An aspartate juts from a helix of Protein S100, with a patch of hydrophobic side chains beside it and a polar, acidic loop just beyond. This site is our target, and the binder is a nanobody. No assay stands behind what follows: every structure and every effect on binding comes from a model.

Target sequence: MPTQLEMAMDTMIRIFHRYSCKEGDRFKLNKGELKLLLQRELTEFLSCQKDPQLVDKIMQDLDANKDNEVDFNEFVVMVAALTVACNDYFVEQLKKKGK

Starting nanobody: EVQLQASGGGLVQPGGSLRLSCAASGILIMLHNMSWYRQAPGKQREVVATILFDGRTEYQDSVEGRFTISRDMAKNTVYLQMNSLKPEDTAVYFCNARDIIRPEREYWGQGTQVTVSS

Numbering runs sequentially along each chain, without an antibody scheme. The aspartate is the target's D61. At the start, the binder's CDR1 lies by target K57, I58 and D61, its CDR2 touches A80 and A81, and its CDR3 reaches E74, V77, M78 and the loop. Each step makes replacements in the best binder so far, called the reference.

Problem: Does L31Y + F53I bring stronger predicted binding than the starting design has?

Solution: No, predicted binding weakens, and the start remains the reference. Binder L31 only grazes target D61 and A81, while binder F53 rests against A80 and A81. The variant cannot be placed reliably, so either the new hydroxyl or the lost ring could be responsible.

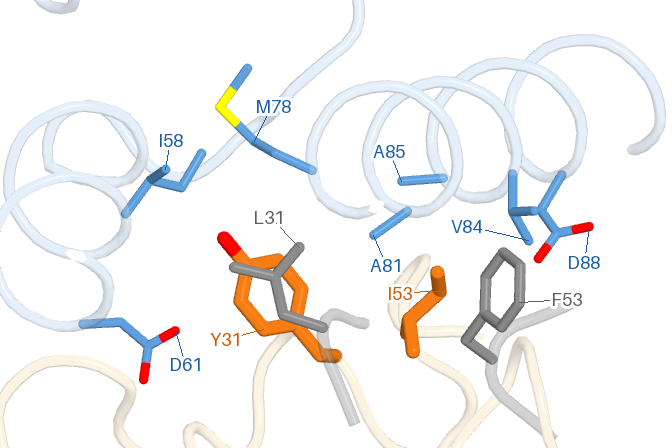
L31Y + F53I near target I58, D61 and A81, with old side chains gray, new ones orange and target residues blue. In every panel, a dashed line is a polar contact in that particular model; only those that persist from model to model count as bonds in the text.

Problem: What verdict would you give D99Y + R102K?

Solution: Favourable; predicted binding goes up, and this becomes the reference. Binder D99 holds a negative charge near the equally negative target D61. Tyrosine removes that pairing, leans on D61 and L62, and hydrogen-bonds to the L62 backbone. Binder K102 keeps the arginine's salt bridge to target E74 and its bond to the E69 backbone. Relief of repulsion is a plausible contributor.

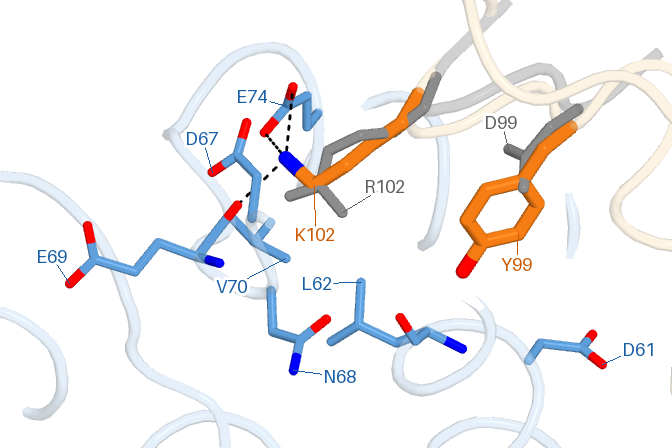
D99Y + R102K with target D61, L62, E69 and E74.

Problem: Is F53Y + Y99L + K102E + R105K a predicted upgrade or downgrade?

Solution: A large downgrade, with no trustworthy placement. K102E puts an acid where the binder meets target E74, probably turning attraction into repulsion. But binder Y99 and R105, which bond to the target's backbone, change too, as does F53 beside target A81.

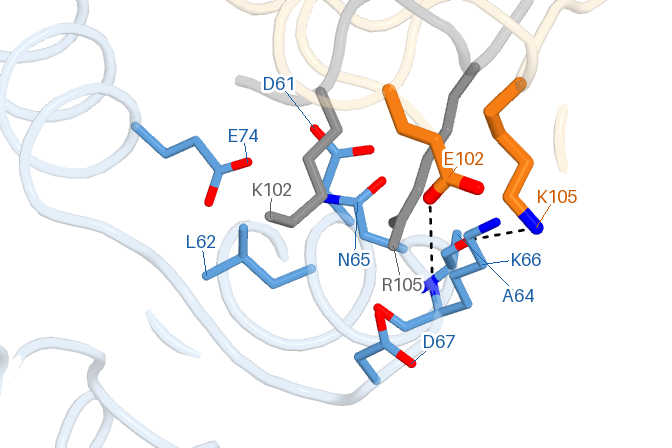
K102E and R105K near target L62, D67 and E74.

Problem: Determine whether predicted binding rises after L28I + R105S.

Solution: No, it falls sharply, and the model cannot settle on a complex. Binder L28 nestles against target K57, I58 and D61, bonding to D61 through its backbone. Isoleucine branches closer to that backbone and may fit poorly. Serine, meanwhile, is probably too short for binder R105's bonds to the target backbone at L62 and D67.

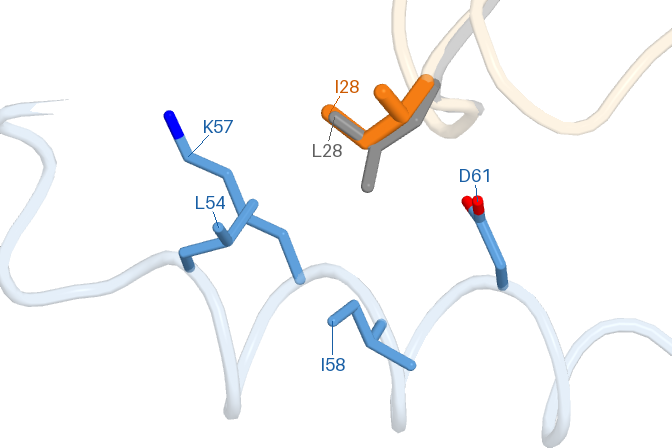
L28I overlaid on the reference pose, beside target K57, I58 and D61.

Problem: Would you expect K102S + E104K to loosen the binder's hold?

Solution: Yes, the predicted hold is much looser and the docking uncertain. Binder E104 sits near target D67, so lysine looks sensible there. However, serine at binder position 102 cannot form the salt bridge to target E74, a loss that may outweigh any benefit.

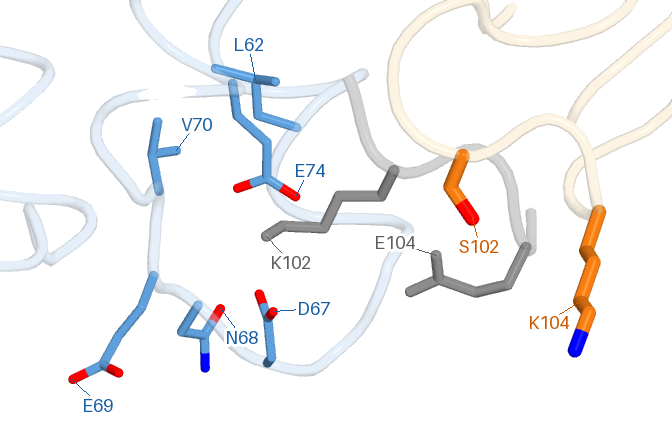
K102S + E104K near target D67, E69 and E74.

Problem: Up, down or flat: how does I100M + I101H affect predicted binding?

Solution: Far down, with no dependable geometry. In the binder's CDR3, I100 covers target V77, and I101 lies against E74 and M78. Flexible methionine and polar histidine may match this largely greasy surface less well than compact isoleucines.

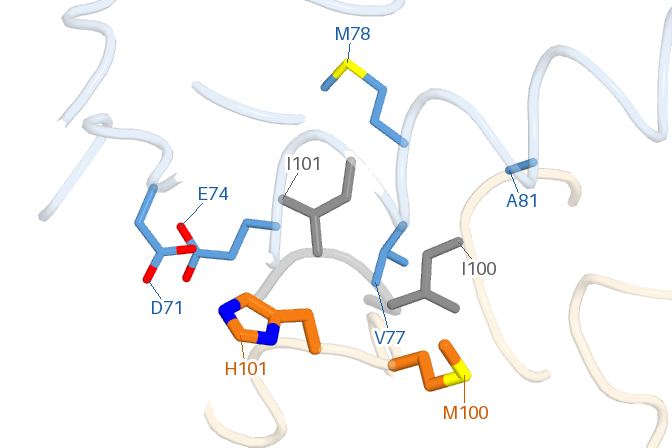
I100M + I101H overlaid on the reference pose, near target E74, V77 and M78.

Problem: Does I27V + L28Q + I100T + I101F strengthen predicted binding?

Solution: No, it weakens greatly, and the binding mode is unresolved. Binder I27 merely brushes target D61, but L28 and I100 cover target I58 and V77, and both turn polar. That could cost hydrophobic contact in CDR1 and CDR3 at once, while phenylalanine adds bulk by target M78.

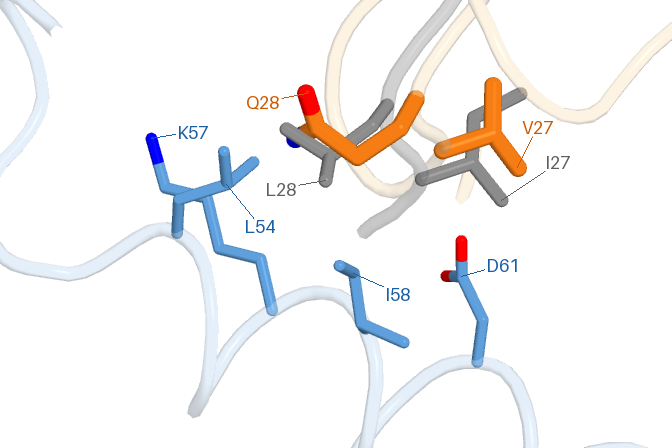
I27V and L28Q near target K57, I58 and D61.

Problem: What is your verdict on L31F + Y99S?

Solution: Very favourable; predicted binding climbs steeply, giving a new reference. Binder L31 touches target I58, whereas phenylalanine spreads across I58, D61, M78, A81 and L82. Binder M30 also gains target L82, and binder I101 gains L62. Binder S99 gives up the tyrosine's contacts, so those are evidently dispensable here. The ring filling a hydrophobic hollow is the likeliest explanation, though the replacements are not tested separately.

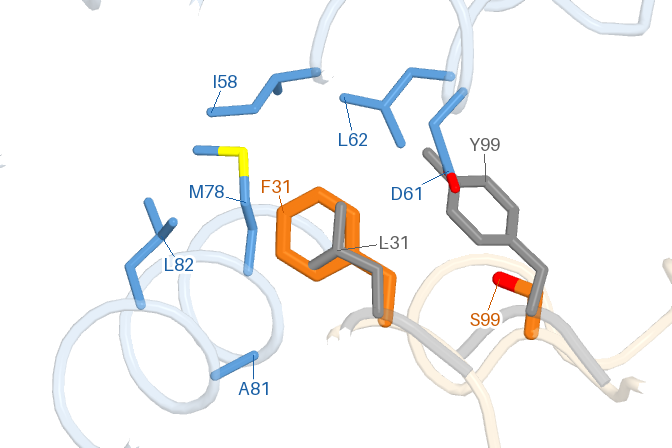
L31F + Y99S with target I58, D61, M78, A81 and L82.

Problem: Is G26I + L28F + F31Y + R105H an upgrade or a downgrade in the model?

Solution: A steep downgrade, with no credible docking. Tyrosine brings a hydroxyl to binder F31's mostly nonpolar surroundings, and a ring at binder position 28 may crowd target K57 and I58. The binder also loses glycine's flexibility near target Q60 and arginine's bonds to D61, L62 and N68.

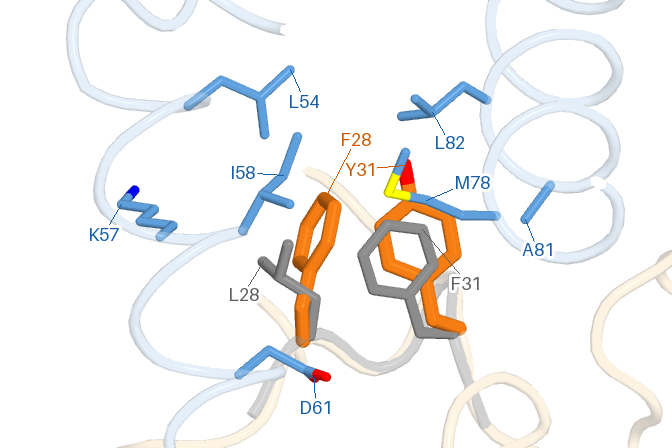
L28F and F31Y overlaid on the reference pose, near target K57, I58, M78 and L82.

Problem: Determine whether R98K + I101F + K102R + R105I raises predicted binding.

Solution: No, it drops a long way. Binder F101 adds contact with target D61 and V77, and binder R102 forms salt bridges to D63 and D67 as well as E74. Binder I105 trades the arginine's hydrogen bonds for contact with target A64 and N65, while position 98 has no lasting contact either way. These contacts do not readily explain the drop: a busier interface need not be a better one.

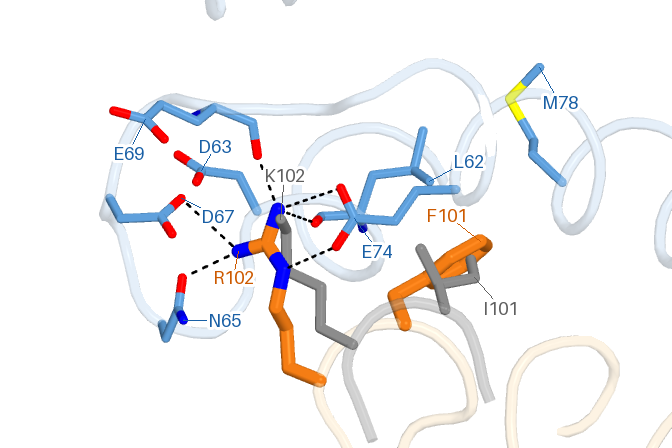
I101F and K102R with target D63, D67, E74 and M78.

Problem: Would you expect M30F + K102L to loosen the hold?

Solution: Yes, the modelled hold loosens greatly, and the binder's position is unclear. Leucine can supply neither binder K102's salt bridge to target E74 nor its side-chain hydrogen bonding. A rigid ring may also suit target L82 less well than the binder's pliable M30.

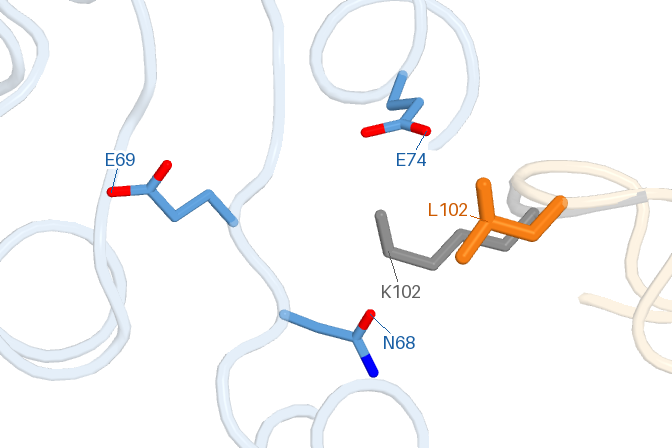
K102L overlaid on the reference pose, beside target N68, E69 and E74.

Problem: Up, down or flat: where does I27K + L28W + H32L + Y107D send predicted binding?

Solution: Down by a lot, without a reliable complex. Binder I27 and H32 only skim target D61, and binder Y107 skims A64. L28W alters the most substantial contact, so an oversized ring against target K57 and I58 is a reasonable suspect.

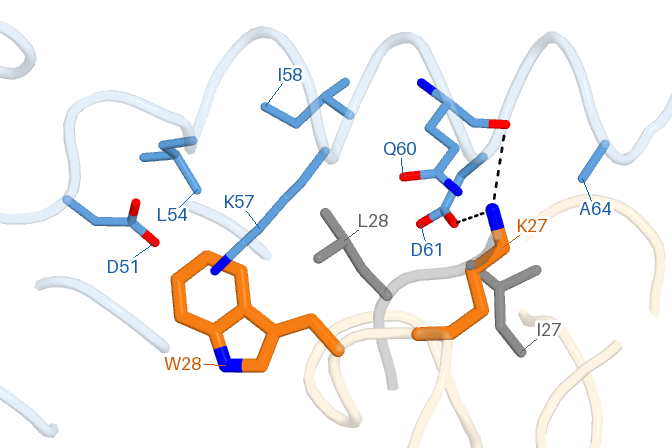
I27K and L28W near target K57, I58 and D61.

Problem: Does G26R + E58D + R105E + Y107F bind more strongly than the reference in the model?

Solution: Yes, predicted binding strengthens, and all these replacements carry forward. Binder R26 makes a backbone-to-backbone hydrogen bond with target D61, which the glycine only approaches. Binder E105 gives up the arginine's bonds, instead touching target N65 and bonding to the K66 backbone. Binder K102 gains a salt bridge to target D67, perhaps because a competing positive charge is gone, while binder I101 loses L62. Binder D58 and F107 have little or no contact. No single replacement can claim the gain.

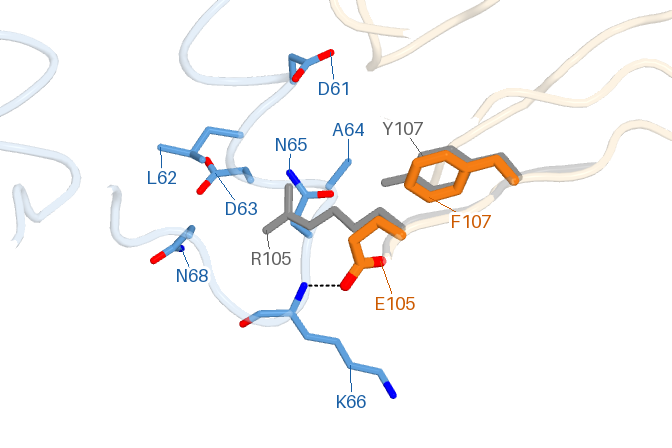
R105E and Y107F near target A64, N65 and K66.

Problem: What verdict does F31I + H32K deserve?

Solution: Strongly unfavourable; predicted binding goes down and the placement is doubtful. Isoleucine probably cannot span target I58, M78 and L82 as binder F31 does. Any attraction between the binder's new K32 and target D61, which the histidine hardly meets, fails to rescue the variant.

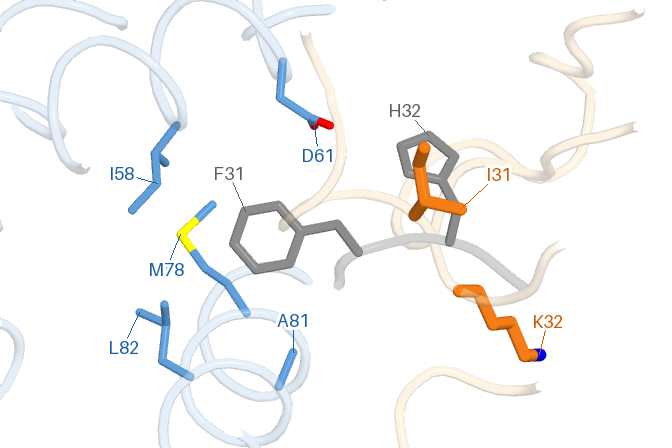
F31I + H32K overlaid on the reference pose, near target I58, D61, M78 and L82.

Problem: Is N33D + I101F + K102R + E105I a computed upgrade or downgrade?

Solution: A major downgrade, and the model finds no convincing arrangement. Binder N33 has no regular target partner. The other replacements enlarge the binder beside target M78 and E74 and remove a polar group by K66. F101, R102 and I105 have already fared badly together, so this combination may suit the site poorly.

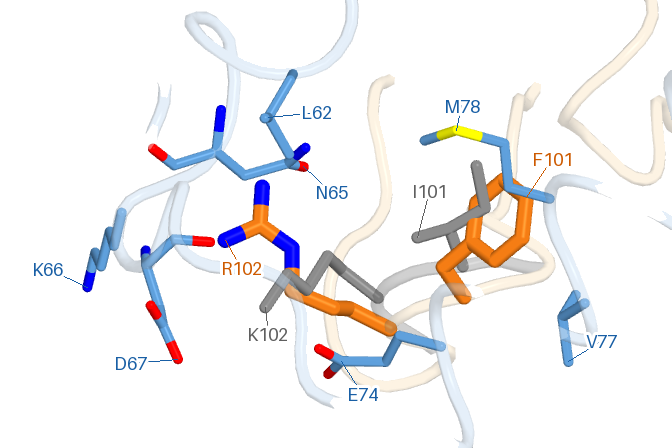
I101F and K102R overlaid on the reference pose, near target D67, E74 and M78.

Problem: Determine whether predicted binding rises with I27L + F31A + I101N + K102R.

Solution: No, it plunges, leaving the complex ill defined. Alanine removes binder F31's ring, and asparagine makes binder position 101 polar; both plausibly uncover target M78. Binder position 27 is peripheral, and arginine at least preserves the charge facing target D67 and E74.

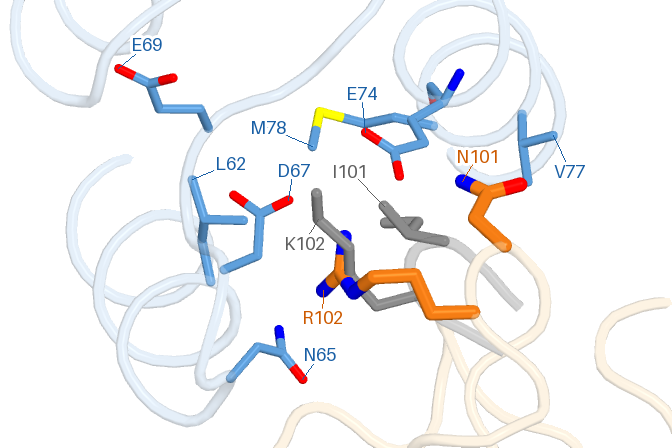
I101N and K102R overlaid on the reference pose, near target D67, E74 and M78.

Problem: Would you expect I27T + I101L to loosen the hold?

Solution: Yes, the predicted hold slackens markedly. Binder T27 grazes target D61 and A64 just as isoleucine does. Binder L101 keeps target M78 but exchanges E74 for V77, and binder F31 loses D61. Small gains appear at target Q60, K66 and D67. Isoleucine's shape may matter, but these modest shifts do not explain so large a fall.

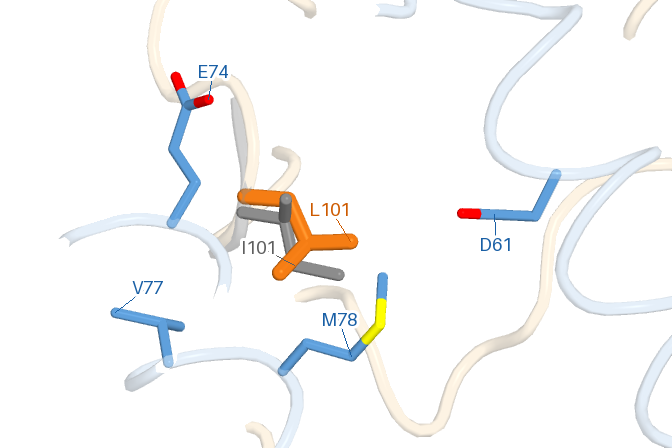
I101L with target D61, E74, V77 and M78.

The best design overall comes from the thirteenth step and carries G26R + L31F + E58D + D99S + R102K + R105E + Y107F relative to the start. Its predicted binding is far better, and its interface is modelled with confidence.

Final nanobody: EVQLQASGGGLVQPGGSLRLSCAASRILIMFHNMSWYRQAPGKQREVVATILFDGRTDYQDSVEGRFTISRDMAKNTVYLQMNSLKPEDTAVYFCNARSIIKPEEEFWGQGTQVTVSS

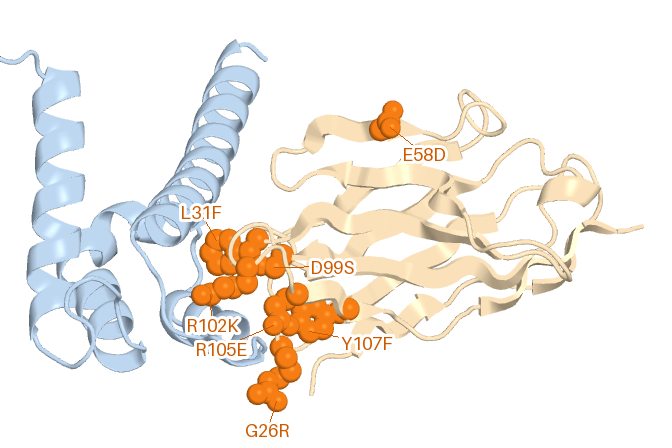
The whole final complex, target pale blue and binder pale orange, with side chains that differ from the start as orange spheres.

So what does this target want? The predictions favour a hydrophobic centre, with the binder's phenylalanine at 31 spanning target I58, M78, A81 and L82. Around it sit binder L28 against target K57 and I58, M30 against L82, F53 against A81, I100 against V77, and I101 against E74 and M78. Target D61 is held through the binder's backbone at 26 and 28.

At the acidic loop, the predictions favour a positive charge at binder position 102, with lysine bridging to target D67 and E74. Binder position 105 need not be positive, since glutamate serves beside target N65 and K66, and a small neutral serine suffices at 99.

Every replacement arrives with others, so the warnings are inferences. The predictions lean against an acid at binder position 99, a neutral or acidic residue at 102, tyrosine or smaller side chains at 31, and polar, bulkier or reshaped substitutes for L28, I100 and I101.